Interviewer: What is the target here, and which binder does the work start from? The two chains, each numbered from its own first residue, are these.
Target: MQKYVLLDIDGVMVPASGWKPVELHPDGFYMFNRLAQKNLGRILMETGASVILTTTHRGRYKNDEWREVFRRRFQFAVNVQTIDDVYPKVIARKSFIPQPGTVTCIDSGSKKREHSRFCDVVGWLAMYGENRYVIIDDDTSLDALPAAVKRRWVKTSPAIGLNDEAAEKALTILNEF
Starting binder: MKFGGIPVTKKELKRLKKAVKEVRKEYGDSLTETKVIAAAFLIVAFETGDFDKFFAYLEKVAN

Predicted starting complex, target first:
Amino acid sequence: MQKYVLLDIDGVMVPASGWKPVELHPDGFYMFNRLAQKNLGRILMETGASVILTTTHRGRYKNDEWREVFRRRFQFAVNVQTIDDVYPKVIARKSFIPQPGTVTCIDSGSKKREHSRFCDVVGWLAMYGENRYVIIDDDTSLDALPAAVKRRWVKTSPAIGLNDEAAEKALTILNEF
Amino acid sequence: MKFGGIPVTKKELKRLKKAVKEVRKEYGDSLTETKVIAAAFLIVAFETGDFDKFFAYLEKVAN
Repeated sequence: MQKYVLLDIDGVMVPASGWKPVELHPDGFYMFNRLAQKNLGRILMETGASVILTTTHRGRYKNDEWREVFRRRFQFAVNVQTIDDVYPKVIARKSFIPQPGTVTCIDSGSKKREHSRFCDVVGWLAMYGENRYVIIDDDTSLDALPAAVKRRWVKTSPAIGLNDEAAEKALTILNEF
Repeated sequence: MKFGGIPVTKKELKRLKKAVKEVRKEYGDSLTETKVIAAAFLIVAFETGDFDKFFAYLEKVAN
């Protein structure tokens, strides 16, 4: 039984401070908030979960490069991959179809792609939804998920991120039978 | 009518069968039948804006 953390970075590992640039690690990516880093490290060590990156930054690096970004920050190997690696291409093409009056999965096709976290999550669920997982994310598009999936969502406050309370919720969700 | 054990309309079944063909064309035999069916429900959900049957299927296969 595999366990997964669907992990956002902005508003989770890197609290939102508006559009002001965040401090950079010597490797060129963001420094993680100290408390959020401690808390994610605890979650991963206690559960053995793999990280699925949902962040808008996910296209910046290949999976092996992301593993090094995490290894440098955590002092242990983290199994990391982007959600794009598991997102079915046939589903990605369909996600450009507008939905009337609801949460949209729109990448407009003829304009800059609009990134919906709901679309990323449901695409992952089609392939891996039978596994134990937690979603750690501040994105309000996830409010449209059904209760059964929302029970696995730790909604962070973007100004706070992955604090002790959010980490305890994530651990409970990953350890639930 | 049922698809993956979920009640569907005749119109939905036609869309779902088309979606299965698209998934299998892209993935061949690399996906389990459960994943093919889930992907088909999701494709139809994106076409219609109604995700209820996709999520019902996910709940069913989670036991």

Designer: The target is a polynucleotide kinase from Chitinophagaceae, possibly just one domain of it; such enzymes add phosphate to the 5' ends of nucleic acids. The binder is a 63-residue minibinder made of three helices. The structures and the binding outcomes discussed here all come from a structure prediction model, and none is a laboratory measurement.

Interviewer: What does the site look like?

Designer: It is a mostly greasy surface with a charged edge. The target's Val90, Ile91, Phe118, Val122, Leu125, Ala126 and Met127 supply the grease, and its Arg93 and Lys94 supply positive charge. In the starting model, binder helix 1 sends Glu22 to Lys94 and Glu26 to Arg93, while helices 2 and 3 cover the hydrophobic part. Every substitution we discuss is in the binder.

Interviewer: Step 1 pairs p.Phe46Met with p.Phe51Tyr. Phe46, on helix 2, lies against the target's Ile91, Cys105, Cys119 and Val122; Phe51, on helix 3, against its Gln99 and Phe118. Assume both were introduced. Is binding predicted to drop?

Designer: Yes, it's predicted to drop, so the running best stays as it is. Met46 keeps only Ile91, and Tyr51 keeps only Phe118. A likely reason is that slimmer methionine fills the space around Cys119 and Val122 less well, though the pair can't be separated.

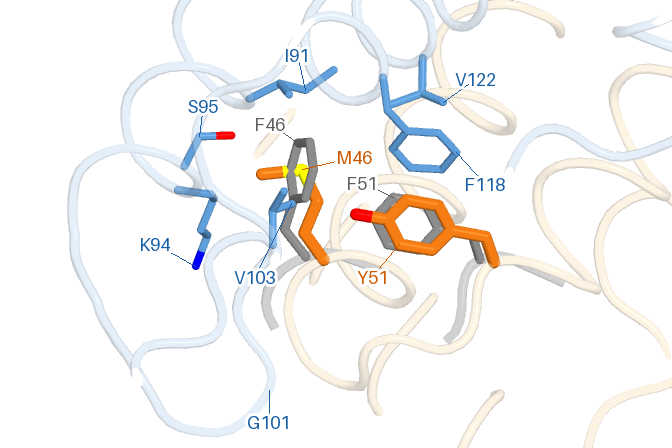
Binder p.Phe46Met and p.Phe51Tyr near the target's Ile91, Lys94, Phe118 and Val122, with old side chains in gray, new ones in orange and target residues in blue. Each close-up shows one of several predicted models, with close polar atoms joined by dashes; the description keeps to bonds found in a majority of the models.

Interviewer: Step 2 has four: p.Lys35Arg, p.Ala39Ser, p.Glu47Gln and p.Phe54Trp. On helix 2, Lys35 rests on the target's Met127 and hydrogen-bonds to its backbone, Ala39 only brushes Ile91, Ala126 and Met127, and Glu47 forms a salt bridge with Lys94. Phe54, on helix 3, covers Val122, Leu125 and Ala126. What is the expected affinity change?

Designer: A large decrease, and none of the four is kept. The model offers no placement worth trusting, so there are no new contacts to read. Losing the charge that answers Lys94 may contribute, but the blame can't be divided.

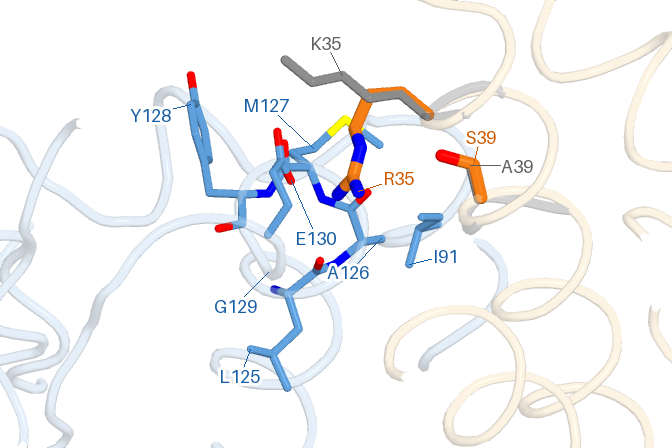
Binder p.Lys35Arg and p.Ala39Ser, laid onto the earlier design's pose, near the target's Ile91, Ala126, Met127 and Glu130.

Interviewer: Step 3 combines p.Lys17Glu, p.Ala39Leu, p.Phe55Met and p.Ala62Tyr. Lys17, on helix 1, has no steady contact, and Ala39 is still only grazing the target. On helix 3, Phe55 covers the target's Phe118, Val122, Leu145, Pro146 and Val149, while Ala62 touches nothing steadily. How would you describe the impact on binding?

Designer: Positive, most likely, and all four substitutions join the running best. Leu39 now reaches the target's Pro88, Val90, Ala126 and Met127, and Tyr62 settles on Gly129 and Glu130. Met55 keeps only Pro146, and Glu17 stays out of contact. The new contacts at 39 and 62 probably outweigh what 55 gives up, though no variant isolates them.

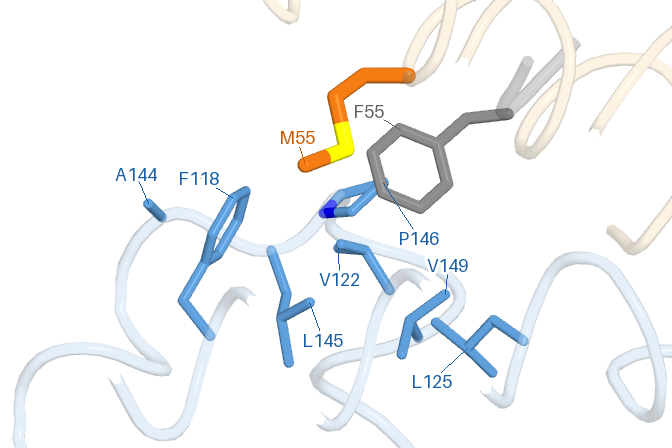
Binder p.Phe55Met near the target's Phe118, Val122, Leu145, Pro146 and Val149.

Interviewer: Step 4 is p.Tyr27Phe with p.Phe46Leu. Tyr27, on helix 1, hydrogen-bonds to the backbone of the target's Lys89 and lies on Val90. Phe46 now covers Ile91, Phe96, Ile97, Cys119 and Val122. How does this variant bind compared with the running best?

Designer: It's predicted to bind more weakly, and neither substitution is carried forward. Phe27 shifts to the target's Pro88 and Met127; Leu46 holds Ile91, Lys94 and Cys105 but loses Cys119 and Val122. Nearby, Glu26 gives up its salt bridge with Arg93. Leucine's smaller bulk is a plausible part of the loss.

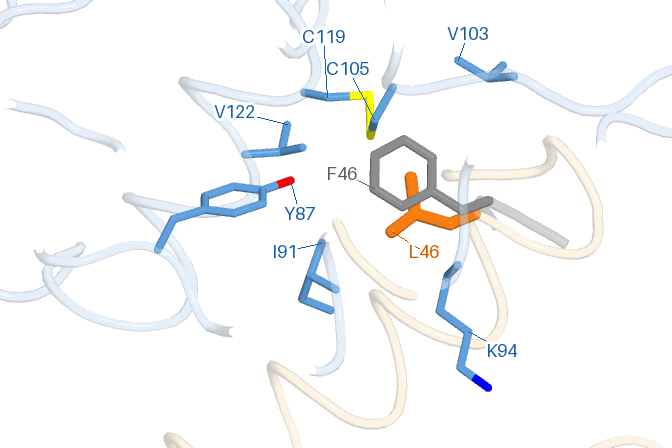
Binder p.Phe46Leu near the target's Ile91, Lys94, Cys105, Cys119 and Val122.

Interviewer: Step 5 is p.Leu42Gly with p.Gly49Ala. Leu42, on helix 2, presses on the target's Ile91 and Val122; Gly49, in the loop before helix 3, only grazes Arg113. Is this pair something I'd regret ordering, binding-wise?

Designer: No, it's predicted to improve binding, and both substitutions enter the running best. That is surprising, since Gly42 merely skims Ile91 and Ala49 has no steady contact. Elsewhere, Tyr27 gains the target's Met127, Leu39 gains Ile91, and Lys35 pairs with Glu130. Perhaps the smaller residue at 42 lets its neighbors settle closer, but the contacts don't prove it.

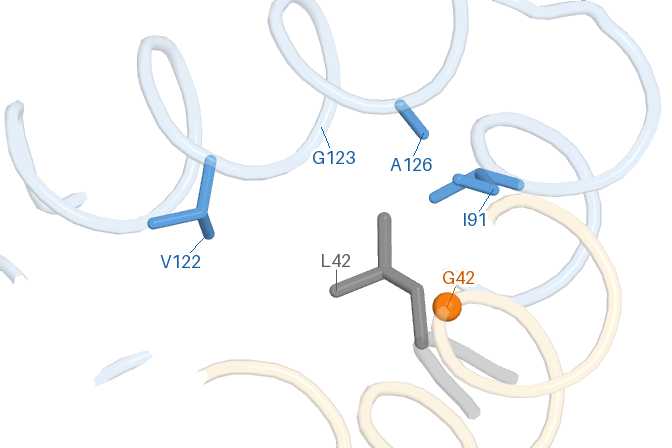
Binder p.Leu42Gly near the target's Ile91, Val122, Gly123 and Ala126.

Interviewer: Step 6 is p.Met55Phe with p.Tyr62Phe, both on helix 3. Met55 touches the target's Phe118 and Pro146. Tyr62 hydrogen-bonds to the backbone of Ala126 and lies over Ala126, Gly129 and Glu130. Assume both were introduced. Is binding predicted to drop?

Designer: Yes, predicted to drop, and the running best is unchanged. Phe55 actually adds contact with the target's Val122, but Phe62 loses Ala126 altogether, hydrogen bond included. Phenylalanine has no hydroxyl to make that bond, which may explain the loss, although Phe55 changes at the same time.

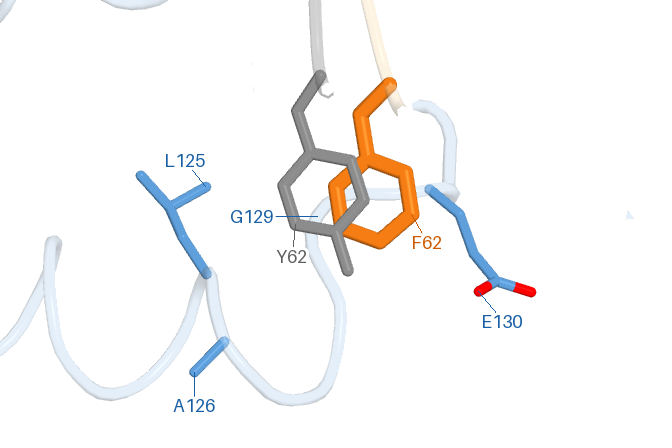
Binder p.Tyr62Phe near the target's Leu125, Ala126, Gly129 and Glu130.

Interviewer: Step 7 tries p.Tyr27Phe again, now with p.Ile37Leu. Tyr27 bonds to the backbone of the target's Lys89 and covers Val90 and Met127; Ile37, on helix 2, has no steady contact. What is the expected affinity change?

Designer: None to speak of, so the running best stands. Phe27 loses the hydrogen bond but keeps the target's Val90 and Met127, and Leu37 remains out of contact. The aromatic ring's greasy contact probably matters more here than the hydroxyl.

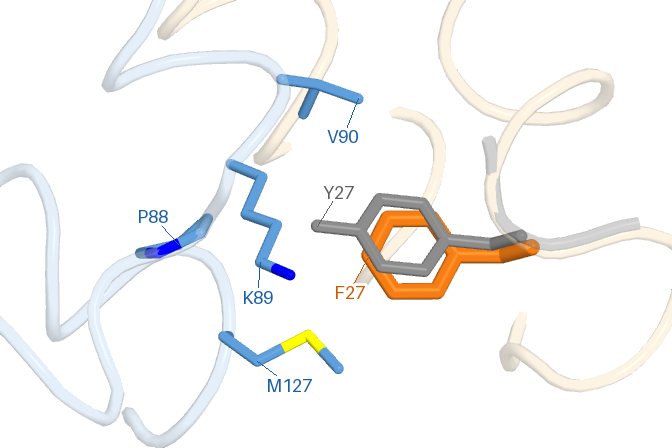
Binder p.Tyr27Phe near the target's Pro88, Lys89, Val90 and Met127.

Interviewer: Step 8 is p.Met55Leu with p.Glu59Val on helix 3. Met55 rests on the target's Phe118 and Pro146. Glu59 lies along Pro146 and Ala148 and hydrogen-bonds to the backbone of Ala147 and Ala148. How would you describe the impact on binding?

Designer: Positive, most likely, and both are carried forward. Leu55 touches the target's Val122 as well as Phe118 and Pro146. Val59 gives up the hydrogen bonds but stays on Pro146 and Ala148. Both neighbors are nonpolar, so greasy side chains plausibly suit them, though the two effects aren't separated.

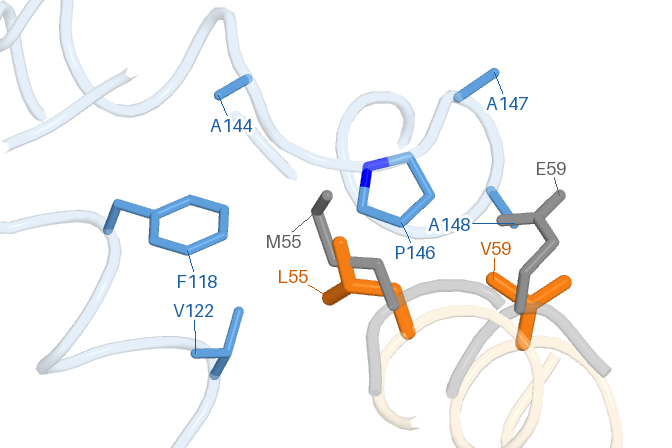
Binder p.Met55Leu and p.Glu59Val near the target's Phe118, Val122, Pro146 and Ala148.

Interviewer: Step 9 is p.Glu26Gln with p.Phe54Tyr. Glu26, on helix 1, lies on the target's Lys89 and Val90 and forms a salt bridge with Arg93; Phe54, on helix 3, covers Val122 and Ala126. How does this variant bind compared with the running best?

Designer: Just as the running best does, by prediction, so nothing changes. Gln26 keeps its place and swaps the salt bridge for a hydrogen bond to the target's Arg93. Tyr54 keeps its packing and adds a hydrogen bond to the backbone of Val122. Both new residues can still make polar contacts, which may be why little is lost.

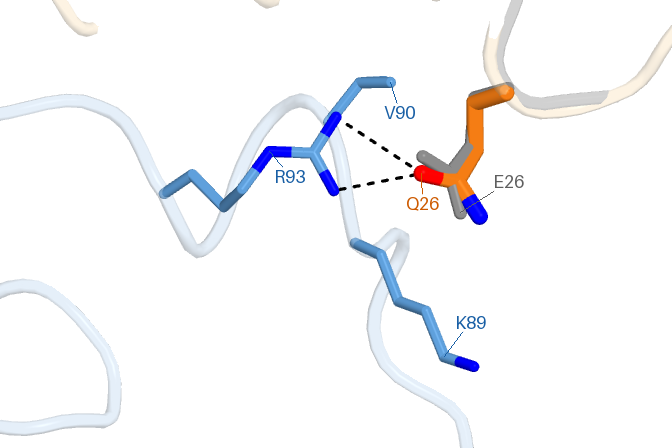
Binder p.Glu26Gln near the target's Lys89, Val90 and Arg93.

Interviewer: Step 10 has p.Tyr27Val, p.Phe46Trp, p.Phe51Leu and p.Tyr62Phe. Tyr27 and Tyr62 hold the contacts already described. Phe46 now covers the target's Ile91, Lys94, Ser95, Cys119 and Val122, and Phe51 covers Phe118 and Val122. Would I regret ordering it?

Designer: Probably; binding is predicted to get much worse, and the running best stays. No reliable placement emerges, so the new contacts are unknown. Three aromatic residues shrink or lose a hydroxyl while tryptophan adds bulk at 46, and any of these could be at fault.

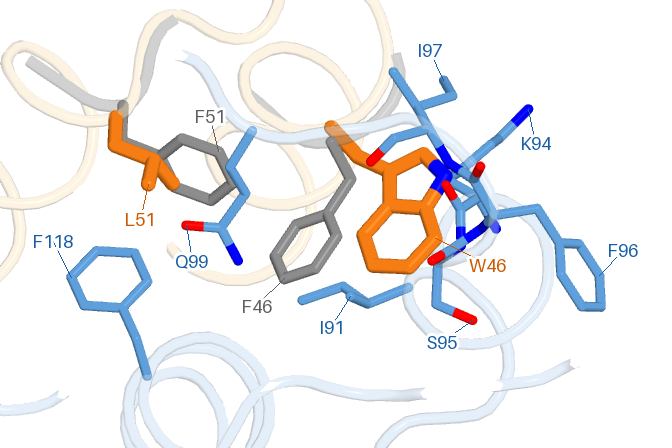
Binder p.Phe46Trp and p.Phe51Leu, laid onto the earlier design's pose, near the target's Ile91, Lys94, Ser95 and Phe118.

Interviewer: Step 11 is p.Leu55Asn with p.Tyr62Trp on helix 3. Leu55 sits against the target's Phe118, Val122 and Pro146; Tyr62 bonds to the backbone of Ala126 and covers Ala126, Gly129 and Glu130. Assume both were introduced. Is binding predicted to drop?

Designer: Yes, predicted to drop sharply, so neither is kept. Asn55 retains only the target's Pro146. Trp62 still covers Gly129 and Glu130, but its hydrogen bond moves to the backbone of Leu125. Polar asparagine is likely a poor match for Phe118 and Val122; tryptophan's share is unclear.

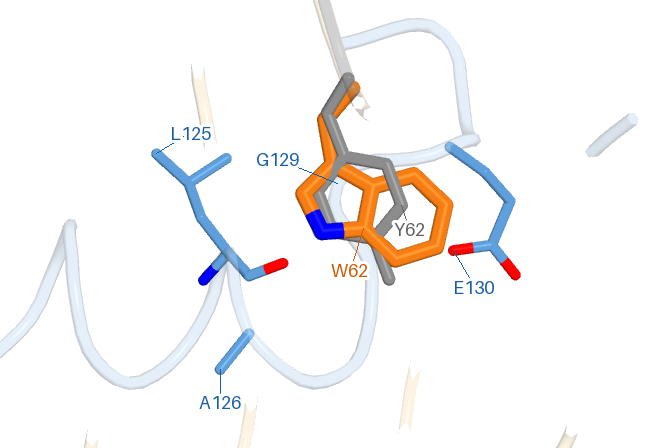
Binder p.Tyr62Trp near the target's Leu125, Ala126, Gly129 and Glu130.

Interviewer: Step 12 is p.Leu39Lys with p.Phe46Gly, both on helix 2. Leu39 covers the target's Pro88, Val90, Ile91, Ala126 and Met127; Phe46 covers Ile91, Lys94, Ser95, Cys119 and Val122. What is the expected affinity change?

Designer: A large decrease, and the running best holds. The model can't settle on a pose. Lysine puts charge among greasy residues and glycine has no side chain to fill the space, so either could plausibly do harm.

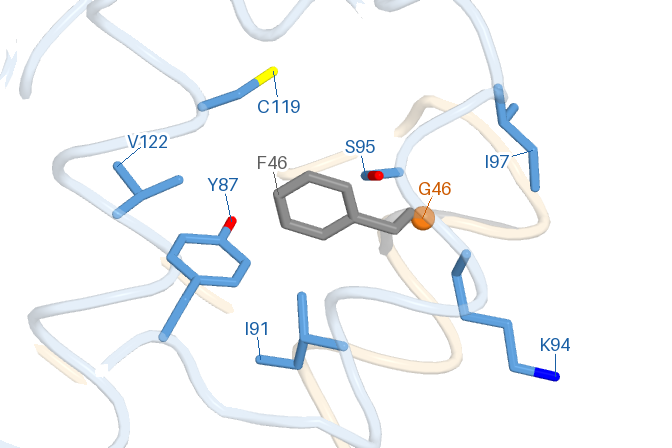
Binder p.Phe46Gly, laid onto the earlier design's pose, near the target's Ile91, Lys94, Cys119 and Val122.

Interviewer: Step 13 has p.Val23Met, p.Glu26Ile, p.Ala38Ile and p.Leu39Gln. On helix 1, Val23 grazes the target's Val90, and Glu26 pairs with Arg93 while covering Lys89 and Val90. On helix 2, Ala38 touches Ala126, and Leu39 holds the hydrophobic contacts just described. How would you describe the impact on binding?

Designer: Strongly negative, most likely, and none is adopted. Again there is no dependable interface to inspect. Isoleucine can't answer Arg93's charge, and glutamine is polar where leucine meets grease. Both are reasonable suspects, neither proven.

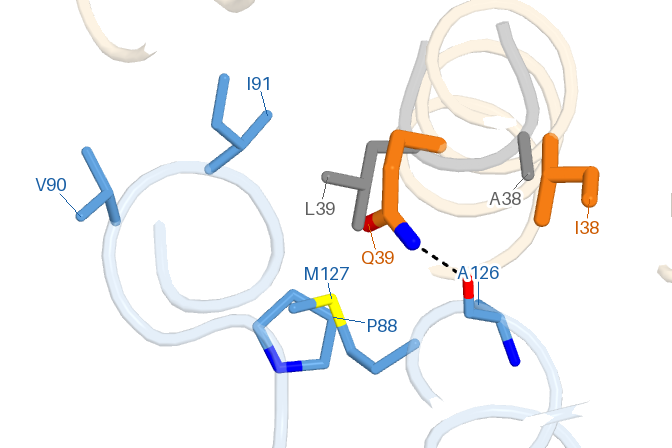
Binder p.Leu39Gln and p.Ala38Ile near the target's Pro88, Val90, Ile91, Ala126 and Met127.

Interviewer: Step 14 has p.Phe46Tyr, p.Glu47Asp, p.Thr48Ser and p.Leu55Gln. Phe46 and Leu55 have the same contacts as before. Glu47, on helix 2, lies along the target's Lys94 and forms a salt bridge with it; Thr48, beside it, has no steady contact. How does this variant bind compared with the running best?

Designer: Far more weakly, by prediction, and the running best is untouched. The predicted pose is too uncertain to describe. Gln55 brings polarity to a greasy spot, and Asp47 is shorter than glutamate, so its reach to Lys94 may suffer. Which matters most remains open.

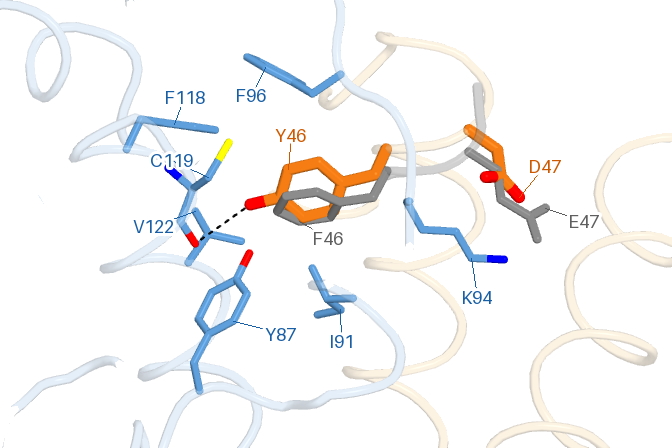
Binder p.Phe46Tyr and p.Glu47Asp near the target's Ile91, Lys94, Cys119 and Val122.

Interviewer: Step 15 is p.Glu26Lys with p.Val59Ala. Glu26 pairs with the target's Arg93 and lies on Lys89 and Val90; Val59 covers Pro146 and Ala148. Would I regret ordering it?

Designer: Probably; binding is predicted to get worse, so neither is kept. Lys26 only skims the target's Lys89, and Ala59 retains Pro146 alone. Tyr27 also loses its bond to the backbone of Lys89. Placing positive lysine near Arg93 and Lys89 invites repulsion, a likely cause, while alanine's smaller size may add to it.

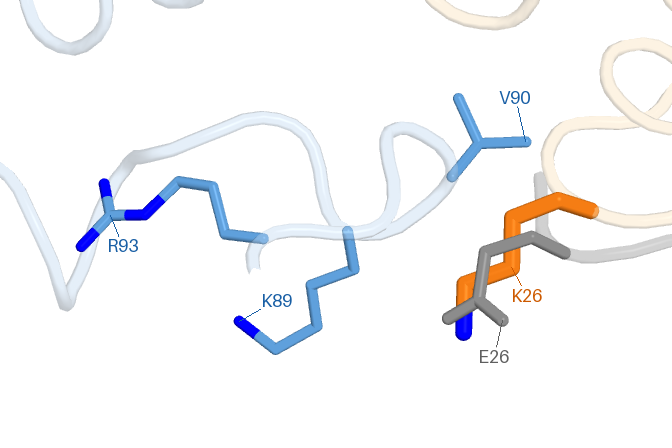
Binder p.Glu26Lys near the target's Lys89, Val90 and Arg93.

Interviewer: Step 16 has p.Phe46Gln, p.Ala49Gly, p.Leu55Phe and p.Val59Asp. Phe46, Leu55 and Val59 hold their usual contacts, and Ala49 now rests on the target's Gln99. Assume all four were introduced. Is binding predicted to drop?

Designer: Yes, and steeply, by prediction; the running best remains. Gln46 hydrogen-bonds to the target's Tyr87 and touches Ile91 and Cys105, but leaves Cys119 and Val122. Gly49 grazes Val103 and Thr104, Asp59 grazes Ala148, and Phe55 keeps all three of leucine's contacts. The polar residues at 46 and 59 are the likelier culprits.

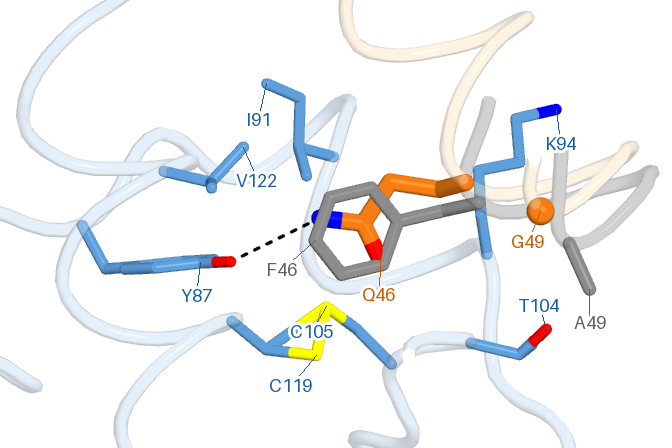
Binder p.Phe46Gln and p.Ala49Gly near the target's Tyr87, Ile91, Thr104, Cys105 and Val122.

Interviewer: Step 17 has p.Glu22Arg, p.Glu26Tyr, p.Tyr27Asp and p.Leu58Thr. On helix 1, Glu22 pairs with the target's Lys94, Glu26 with Arg93, and Tyr27 covers Val90 and Met127 and bonds to the backbone of Lys89. Leu58, on helix 3, rests on Leu125. What is the expected affinity change?

Designer: A large decrease, and all four are dropped. No credible pose comes out. Arg22 would set positive charge against Lys94, and Glu26's negative charge disappears too, so lost charge matching is a fair inference, if not the whole story.

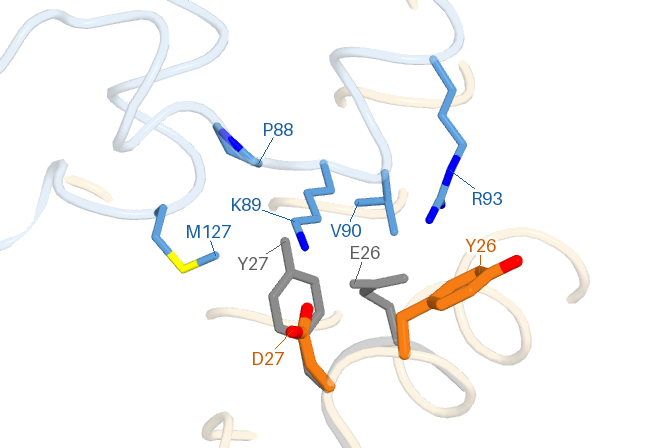
Binder p.Tyr27Asp and p.Glu26Tyr, laid onto the earlier design's pose, near the target's Lys89, Val90, Arg93 and Met127.

Interviewer: Step 18 is p.Lys35Phe with p.Glu47Gln on helix 2. Lys35 lies on the target's Met127; Glu47 lies along Lys94 and forms a salt bridge with it. How would you describe the impact on binding?

Designer: Strongly negative, most likely, so the running best stays. The model finds no firm arrangement. Glutamine lacks the charge that pairs with Lys94, which may hurt; the effect of Phe35 can't be told apart.

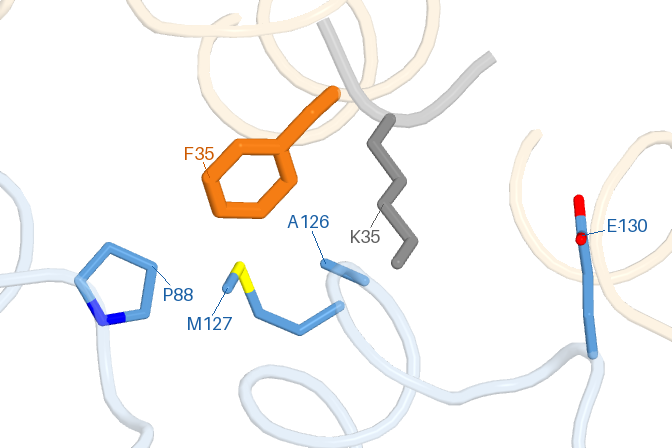
Binder p.Lys35Phe near the target's Pro88, Ala126, Met127 and Glu130.

Interviewer: Step 19 is p.Tyr27Thr with p.Phe51Met. Tyr27 has the contacts just given, and Phe51, on helix 3, covers the target's Phe118 and Val122. How does this variant bind compared with the running best?

Designer: Far more weakly, by prediction, and neither substitution is kept. Thr27 loses steady contact altogether, and Met51 holds Phe118 but not Val122. Leu39 also slips off Val90. Threonine is probably too small to replace the tyrosine ring, though Met51 may share the blame.

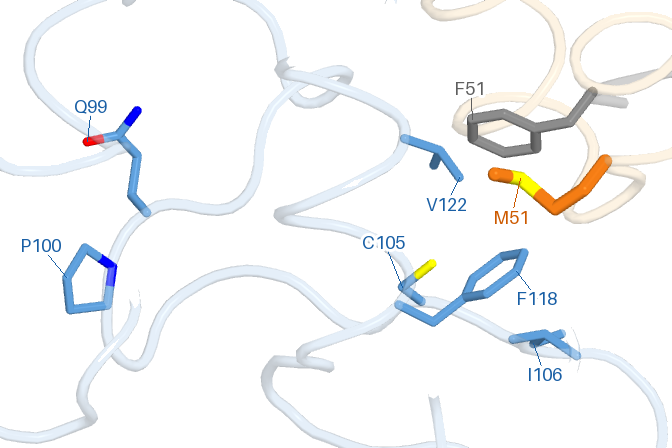
Binder p.Phe51Met near the target's Gln99, Cys105, Phe118 and Val122.

Interviewer: That is the last step. Which design finishes as the overall best?

Designer: The one from step 8. It carries p.Lys17Glu, p.Ala39Leu, p.Leu42Gly, p.Gly49Ala, p.Phe55Leu, p.Glu59Val and p.Ala62Tyr, and it is predicted to bind far better than the start, with a confidently modelled interface.
Final binder: MKFGGIPVTKKELKRLEKAVKEVRKEYGDSLTETKVIALAFGIVAFETADFDKFLAYLVKVYN

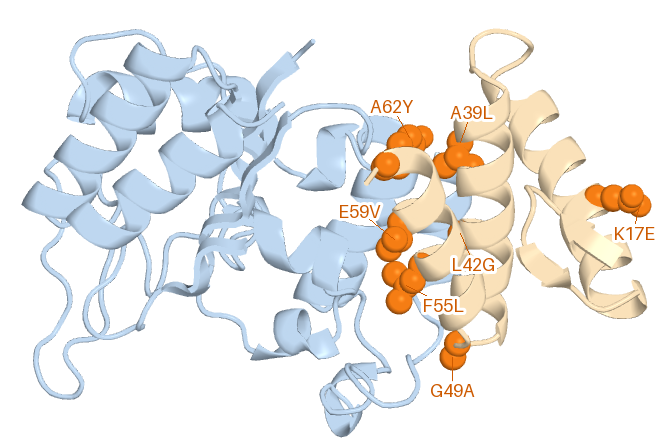
The whole final complex, with the target in pale blue, the binder in pale orange and the side chains that differ from the start as orange spheres.

Interviewer: So what does this target want from a binder?

Designer: The predictions favor a greasy center with acids at its edge. Phe46 anchors the center: Met, Leu, Trp, Gly, Tyr and Gln all appear only in weaker variants, though always with company. Leu39 suits the patch from Pro88 to Met127, where Lys and Gln accompany large losses. At 55, leucine looks best; Met and Phe still make contact, while Asn and Gln are to be avoided. Val59 suits Pro146 and Ala148 better than Ala or Asp seem to.

Interviewer: And the edges?

Designer: The predictions favor acids at 22, 26 and 47, facing the target's Arg93 and Lys94. Gln26 is tolerated in one pairing, but positive charge there is best avoided, and neither Gln nor Asp at 47 appears in a variant that holds up. Position 27 wants an aromatic ring: Phe holds level once, while Val, Thr and Asp come with steep drops. Tyr62 is favored over Phe and Trp, and Phe51 over Tyr, Leu and Met. Position 54 accepts Phe or Tyr, but Trp appears only in a failing group. Lys35 is best left alone, and Gly42 is worth keeping even though its contacts don't explain why. Because nearly every step mixes substitutions, these are leanings to test one at a time, not rules.